# Side-chain swaps in a nanobody against a Bacteroides BACON domain-containing protein

## The starting design

The starting design was a nanobody modelled against the strands and adjoining loops of a BACON domain-containing protein from Bacteroides. All structures and binding outcomes described here were computed, and none was measured.

Target sequence: MTVAPSSLNFTSAADNTGKTITATTKESAVSASSTETWCKTSVSGKVVTVKVIENSGASARTATVNISTASEFGSVKVTQEGTTI

Starting nanobody: QVQLVESGGGPVEAGGSLRLSCAASGRIDSNYLTAWFRQAPGKEREFLSVLFWGDGGTSIADSVKGRFTMSRDPAKITVYLQMNGLKPEDTAVYYCAAVRVTGSLSRNLGTMFDDWGQGTQVTVSS

The predicted pose of the binder on its target:
């Protein structure tokens, strides 16, 4: 399974609208999981929406969004900037 | 690298239930995936289920959906496979596997795992 885009970048601000990842698969739907509590996922069919809470820290932070079907896997790196950028 | 030890296998009557355990040693962080596989004699190894340590999410193969469920105990760094409605066709050696994923990847769940346990035998009698 492939996913696009392969990475997402966010500013330090919260993003409650989110950015999307689209999976290319024969399956009708996917599941998603996040490695960090500040990086939230929701799924509609083959589209994963990624939302982030504000990063009040000075340093950028990263998460991985894992996307799967019954047999397929894709992951996306998520980076959120710190407040000093 | 993590070391994995499966337990909880054994004989069971058809229609019965078993819970398998896989205890991990070494570092398991939120970037790890842990999976269950099985291999019956003369057959290829079959993917059953994966658990994502980041949020405890799971995915399960269509062949066992509705009968098998995967879970974890994060305090013990242990994953479980609950097997219900067991059939003679479920007779196999059951394996736990793990892999650490960071960044961007595209893989097949059946072939992406690096660390493997020794396996535990499940035998379902009719």
């Amino acid at each position: 399974m492939t996913v696009a885009p392969s990475s997402l970048n966010f500013t330090s601000a919260a993003d409650n609208t989110g950015k999307t990842i689209t999976a290319t698969t024969k399956e009708s739907a996917v599941s998603a999981s996040s490695t960090e509590t500040w990086c939230k996922t929701s799924v509609s069919g083959k589209v994963v929406t990624v939302k982030v809470i504000e990063n009040s820290g000075a340093s950028a932070r990263t998460a991985t969004v894992n996307i799967s079907t019954a047999s397929e896997f894709g992951s996306v790196k998520v980076t959120q900037e710190g407040t000093t950028i | 690298q993590v070391q994995l030890v499966e337990s909880g296998g054994g004989p069971v009557e058809a229609g019965g239930s078993l819970r398998l355990s896989c205890a991990a040693s070494g570092r398991i962080d939120s970037n790890y995936l842990t999976a269950w596989f099985r291999q019956a004699p003369g057959k290829e190894r079959e993917f059953l289920s994966v658990l994502f340590w980041g949020d405890g999410g799971t995915s399960i193969a269509d062949s066992v959906k509705g009968r098998f469920t995967m879970s974890r105990d994060p305090a013990k760094i242990t994953v479980y496979l609950q097997m219900n409605g067991l059939k003679p066709e479920d007779t196999a050696v059951y394996y736990c596997a793990a892999v650490r994923v960071t960044g961007s990847l595209s893989r097949n769940l059946g072939t992406m795992f690096d660390d493997w346990g020794q396996g535990t035998q499940v035998t379902v009698s009719s």

Residues are numbered sequentially along each chain, not by an antibody scheme. The nanobody's CDR3 ran alongside the target's Ser71 to Ser75, pairing backbone to backbone through Leu105, Arg107 and Leu109. Its Leu33, Phe52, Val101, Leu109 and Met112 gathered around the target's Phe73, while Ser30 in CDR1 and Asp55 in CDR2 hydrogen-bonded to the target's Ser33 to Thr35 stretch. Each mutant carried one swap and was compared with the incumbent, the best design up to that point.

## Threonine in place of Asn31

With threonine in place of Asn31 in CDR1, predicted affinity was lower. Asparagine had brushed the target's Thr35 and Thr64, whereas threonine grazed only Thr35. The shorter reach may have mattered, although contacts this faint explain little.

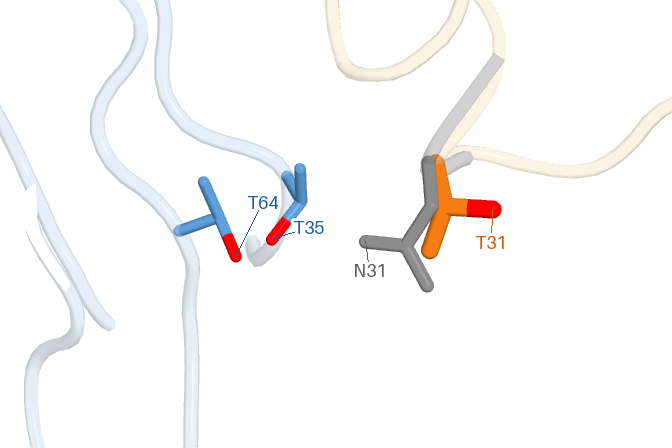
Threonine in place of Asn31 near Thr35 and Thr64, with the old side chain gray, the new one orange and target residues blue. Throughout, dashed lines are the polar contacts of just the one model drawn; a bond that most other predictions lack is treated as absent in the text.

## Aspartate in place of Ser30

Aspartate in place of Ser30 brought a large predicted loss. This CDR1 serine had rested against the target's Thr35 and hydrogen-bonded to its backbone. Aspartate made no such bond and only skimmed Thr35, suggesting that the site suited a small hydroxyl group.

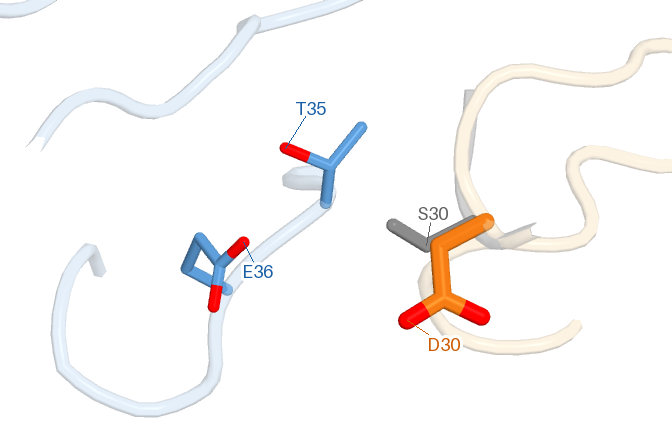
Aspartate in place of Ser30, beside the target's Thr35 and Glu36.

## Threonine in place of Leu109

The calculation strongly disfavored threonine in place of Leu109 in CDR3. Leucine had paired with the backbone of the target's Ser71 and lain against Ser71, Glu72 and Phe73. The mutant could not be placed reliably, perhaps because threonine was too short and polar to cover that surface.

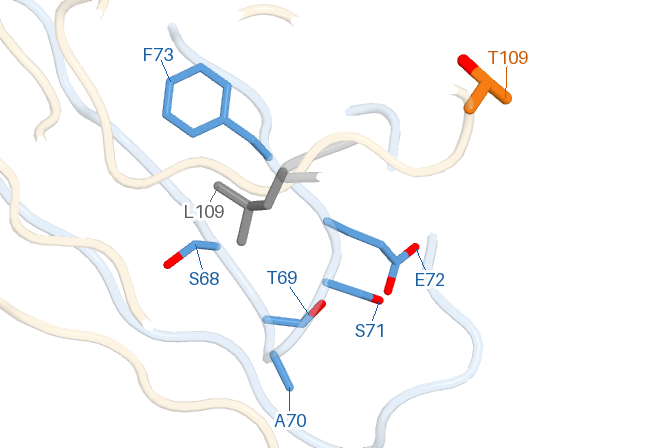
Threonine in place of Leu109, overlaid on the earlier pose beside the target's Ser68 to Phe73.

## Isoleucine in place of Leu109

Isoleucine in place of Leu109 was inferior by the score. It kept the backbone bond and packing with the target's Ser71 but lost Glu72 and Phe73. Since the two side chains are isomers, shape was the likely cause: isoleucine branches closer to the backbone.

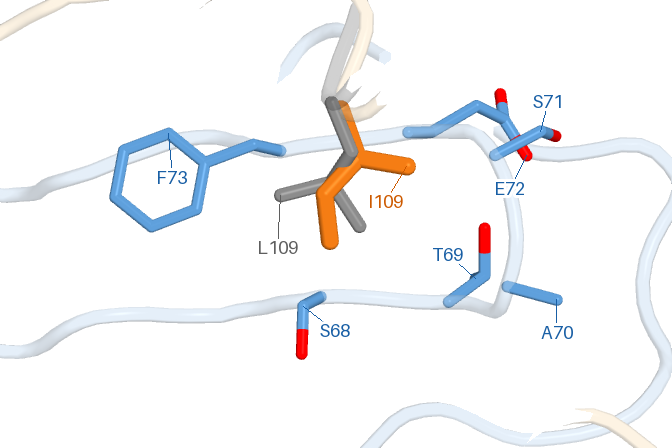
Isoleucine in place of Leu109, with the target's Ser68 to Phe73.

## Lysine in place of Gly110

Predicted binding was weaker with lysine in place of Gly110. Glycine had scarcely met the target's Ser71, and lysine packed against it. The added contact does not explain the loss, though CDR3 may have needed glycine's backbone freedom.

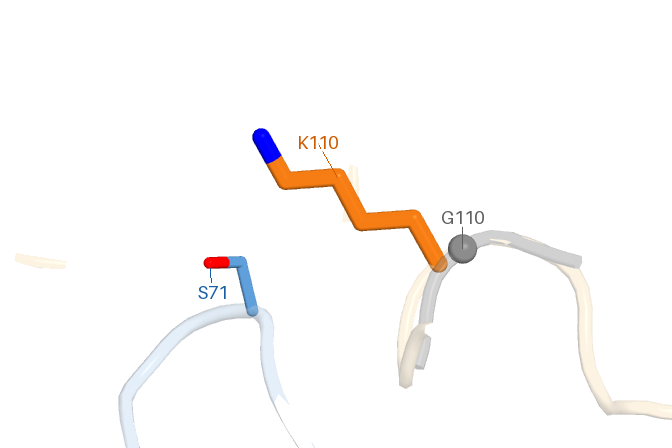
Lysine in place of Gly110, next to the target's Ser71.

## Tyrosine in place of Asp55

Tyrosine in place of Asp55 in CDR2 gave much lower predicted affinity. Aspartate had packed against the target's Ser33 and hydrogen-bonded to it and to the Ser34 backbone. Tyrosine left Ser33 for packing and backbone bonds with Ser34, Glu36 and Thr37.

Elsewhere, the nanobody's Ser104 bonded to the target's Lys77 backbone and its Leu105 met Phe73, but its Asp62 came close to the like-charged target Glu27. That repulsion and the loss of Ser33 plausibly outweighed the new contacts.

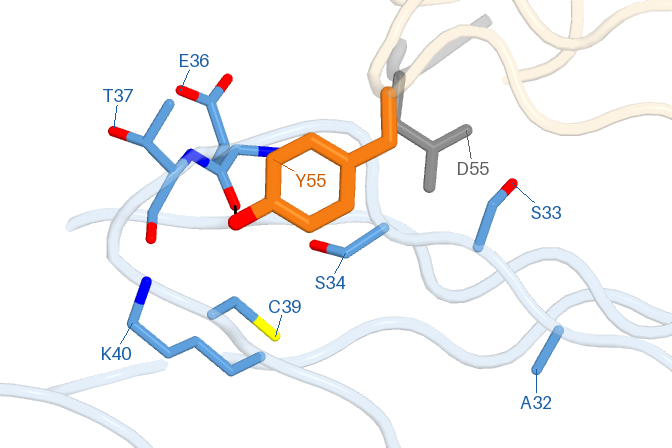
Tyrosine in place of Asp55, among target residues including Ser33, Ser34, Glu36 and Thr37.

## Aspartate in place of Ser104

Aspartate in place of Ser104 in CDR3 was far inferior by the score. Serine had hydrogen-bonded to the backbone of the target's Ser6, whereas the mutant had no dependable pose. A carboxylate, which is costly to strip of water, may have been poorly accommodated here.

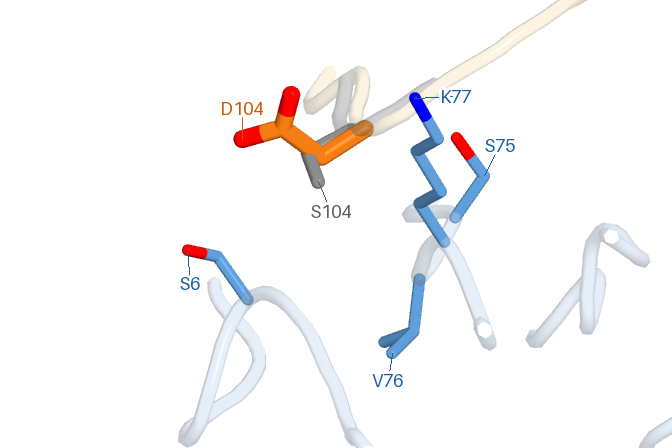
Aspartate in place of Ser104, near the target's Ser6, Ser75, Val76 and Lys77.

## Glycine in place of Arg107

A predicted loss followed from glycine in place of Arg107. The backbone bond to the target's Phe73 survived, and the nanobody's Leu105 gained packing on that residue, so the contacts offered no explanation. Glycine may have made this paired stretch of CDR3 too flexible.

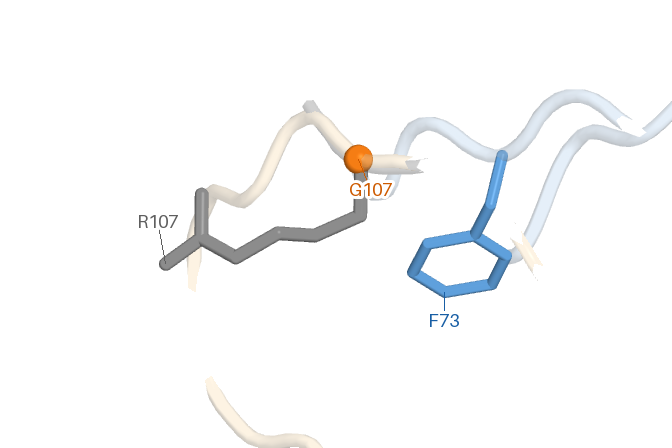
Glycine in place of Arg107, opposite the target's Phe73.

## Glutamate in place of Leu109

With glutamate in place of Leu109, predicted binding was far weaker. Leucine's contacts with the target's Ser71, Glu72 and Phe73 gave way to an uncertain pose. A negative charge was probably ill suited to a site flanked by an aromatic ring and another glutamate.

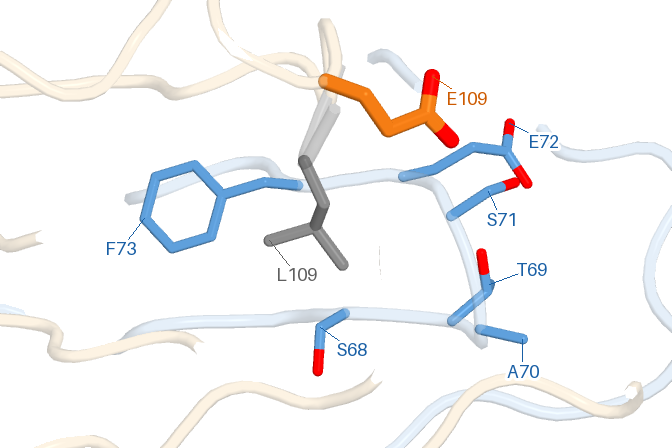
Glutamate in place of Leu109, superimposed on the earlier pose with the target's Ser68 to Phe73.

## Glycine in place of Ser30

Glycine in place of Ser30 was heavily disfavored by the calculation. The hydrogen bond and packing at the target's Thr35 dwindled to a faint touch, although the nanobody's Leu105 picked up Phe73. Both glycine and aspartate had lost this bond, pointing to the serine hydroxyl as the useful feature.

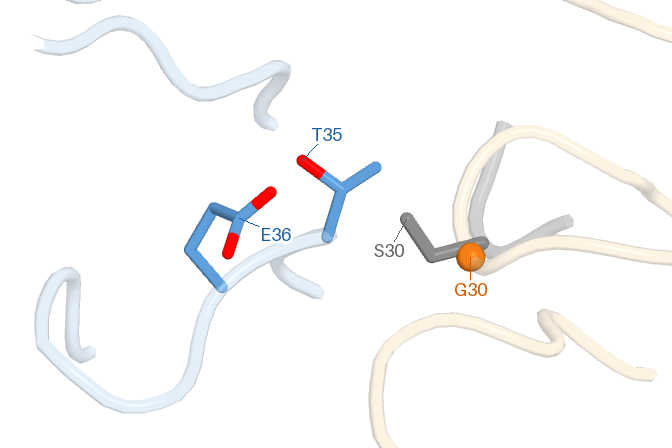
Glycine in place of Ser30, beside the target's Thr35 and Glu36.

## Isoleucine in place of Val101

Isoleucine in place of Val101 in CDR3 left predicted affinity essentially unchanged. Both side chains leaned on the target's Phe73, so the extra carbon was apparently tolerated. The nanobody's Leu105 also met Phe73 and its Ser104 bonded to the target's Lys77 backbone, without evident benefit. The starting design remained the incumbent.

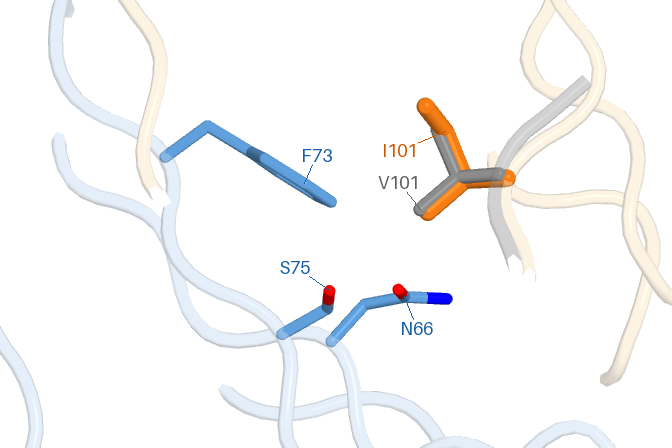
Isoleucine in place of Val101, with the target's Asn66, Phe73 and Ser75.

## Phenylalanine in place of Ser104

Phenylalanine in place of Ser104 produced a predicted gain, and this mutant became the incumbent. Serine's bond to the target's Ser6 backbone was exchanged for ring packing against Val3 and Ser6. Taken with the aspartate result, this suggested a patch that rewarded nonpolar cover. The nanobody's Leu105 also packed against Phe73, but it had done so in unimproved mutants too.

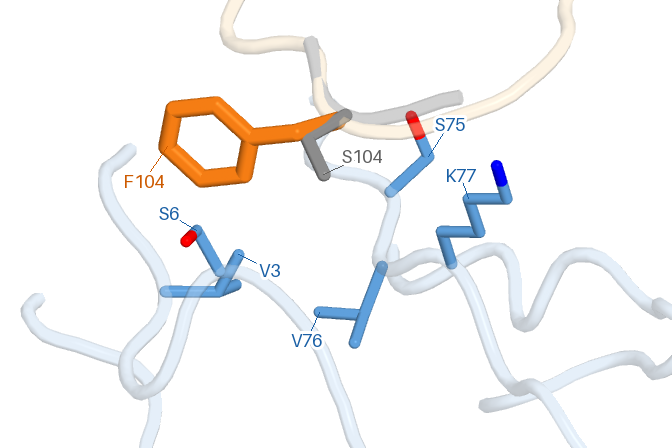
Phenylalanine in place of Ser104, near the target's Val3, Ser6 and Ser75 to Lys77.

## Glycine in place of Leu105

Predicted affinity was far lower with glycine in place of Leu105. Leucine had lain against the target's Phe73 while its backbone bonded to Ser75, and no trustworthy pose emerged without it. Glycine presumably both removed nonpolar surface and loosened the CDR3 backbone.

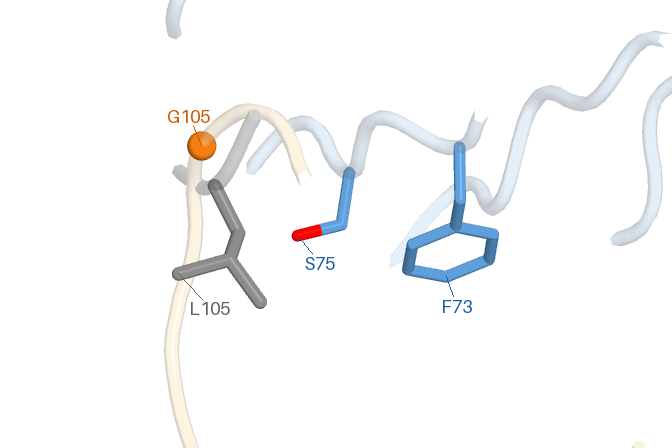
Glycine in place of Leu105, facing the target's Phe73 and Ser75.

## Tyrosine in place of Leu109

The calculation disfavored tyrosine in place of Leu109. Tyrosine preserved leucine's backbone bond to the target's Ser71 and its packing from Ser71 to Phe73, but the nanobody's Asp55 lost its hydrogen bonds to the target's Ser33 and Ser34. Accommodating the hydroxyl-bearing ring may have shifted the nanobody at CDR2's expense.

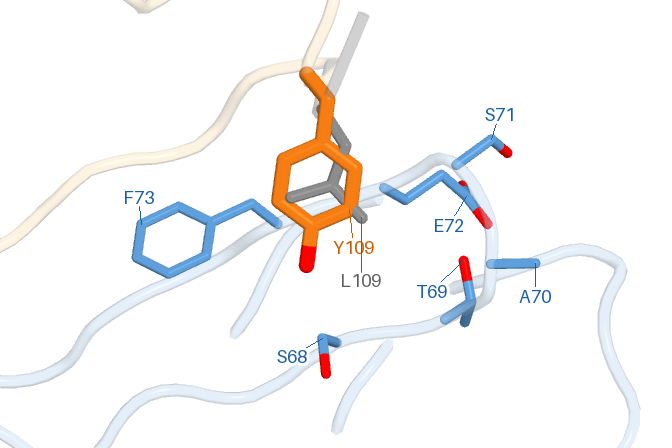
Tyrosine in place of Leu109, with the target's Ser68 to Phe73.

## Threonine in place of Leu109, alongside Phe104

Threonine in place of Leu109, now in the incumbent carrying Phe104, gave much weaker predicted binding. Leucine's hold on the target's Ser71 to Phe73 again gave way to an unreliable pose. Phe104 evidently could not compensate for a short, polar residue here.

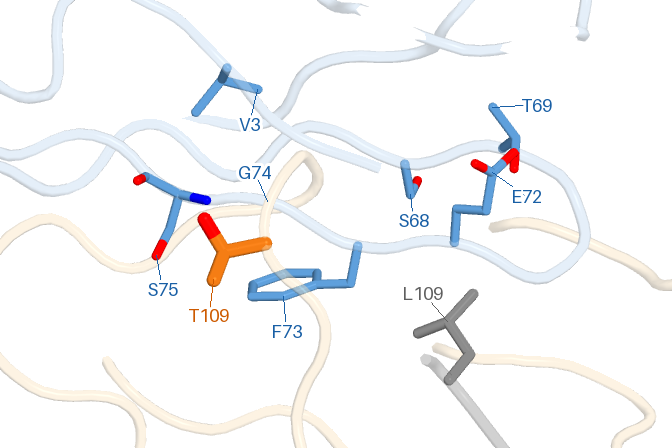
Threonine in place of Leu109, laid onto the earlier pose among target residues including Ser68, Glu72 and Phe73.

## Lysine in place of Leu33

Lysine in place of Leu33 in CDR1 incurred a large predicted loss. Leucine had been part of the nonpolar cluster around the target's Phe73, and the mutant's position on the target could not be settled. Burying a charge in that cluster was the probable cost.

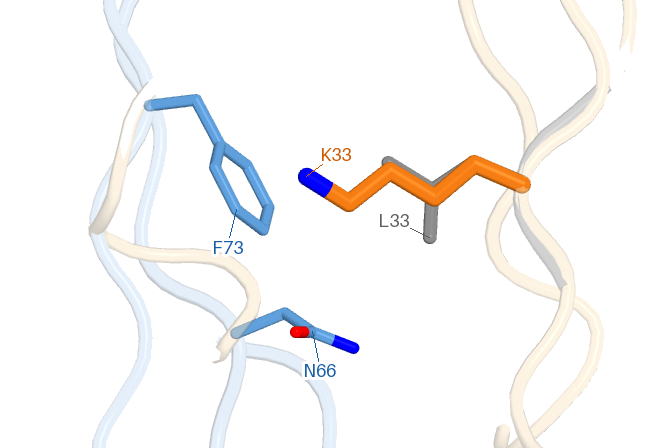
Lysine in place of Leu33, overlaid on the earlier pose near the target's Asn66 and Phe73.

## Phenylalanine in place of Leu109

Phenylalanine in place of Leu109 was superior by the score and joined Phe104 in the incumbent. It retained leucine's backbone bond and packing, and also reached the target's Ser68 and Ala70. A broad nonpolar ring seemed to fill the site better than leucine or isoleucine, without the polar groups of threonine, glutamate or tyrosine.

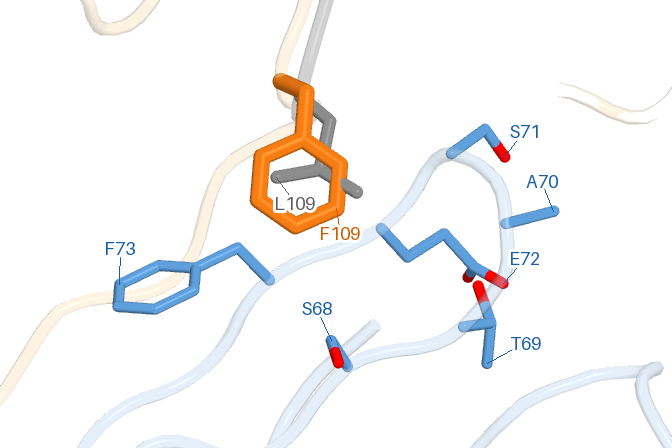
Phenylalanine in place of Leu109, with the target's Ser68 to Phe73.

## Tyrosine in place of Asn31

Predicted binding was stronger with tyrosine in place of Asn31, and the swap was kept. Where asparagine had only brushed the target's Thr35 and Thr64, tyrosine packed against both and against Ala63, and hydrogen-bonded to Glu36 and the Thr62 backbone. Its length and terminal hydroxyl apparently bridged a gap that asparagine and threonine could not.

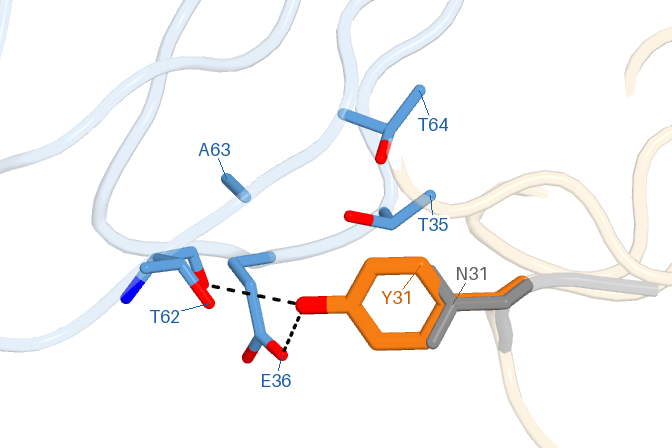
Tyrosine in place of Asn31, with the target's Thr35, Glu36 and Thr62 to Ala63 and Thr64.

## The resulting design

The best design carried Tyr31, Phe104 and Phe109. It was far superior to the start by the score, and its interface was predicted with confidence.

Final nanobody: QVQLVESGGGPVEAGGSLRLSCAASGRIDSYYLTAWFRQAPGKEREFLSVLFWGDGGTSIADSVKGRFTMSRDPAKITVYLQMNGLKPEDTAVYYCAAVRVTGFLSRNFGTMFDDWGQGTQVTVSS

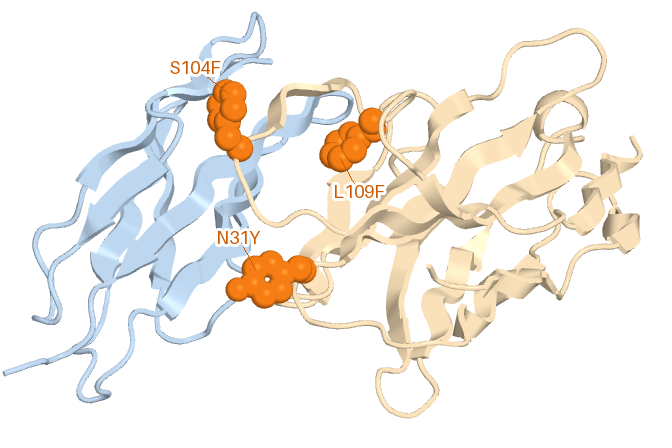
The final complex, with the target pale blue, the nanobody pale orange and the side chains that differ from the start as orange spheres.

## What the target wants from a binder

The predictions favored a nonpolar enclosure for the target's Phe73, formed by the nanobody's Leu33, Phe52, Val101, Leu105, Phe109 and Met112, together with CDR3 backbone pairing to the target's Ser71, Phe73 and Ser75. Isoleucine served as well as valine at 101, and positions 52 and 112 were not varied.

Around this core, they favored phenylalanine at nanobody position 104 to cover the target's Val3, phenylalanine at 109 to reach Ser68 and Ala70, and tyrosine at 31 to span Thr35 and Thr64 while bonding to Glu36. The small polar Ser30 and Asp55 were best kept for their hydrogen bonds to the target's Thr35 and Ser33.

The calculations disfavored lysine at nanobody positions 33 and 110, acidic residues at 30, 104 and 109, glycine at 30, 105 and 107, and threonine at 31. Threonine and isoleucine also fared poorly at 109. Aromatic bulk alone was not enough, since tyrosine at either 55 or 109 lowered predicted affinity and cost the hydrogen bond to the target's Ser33.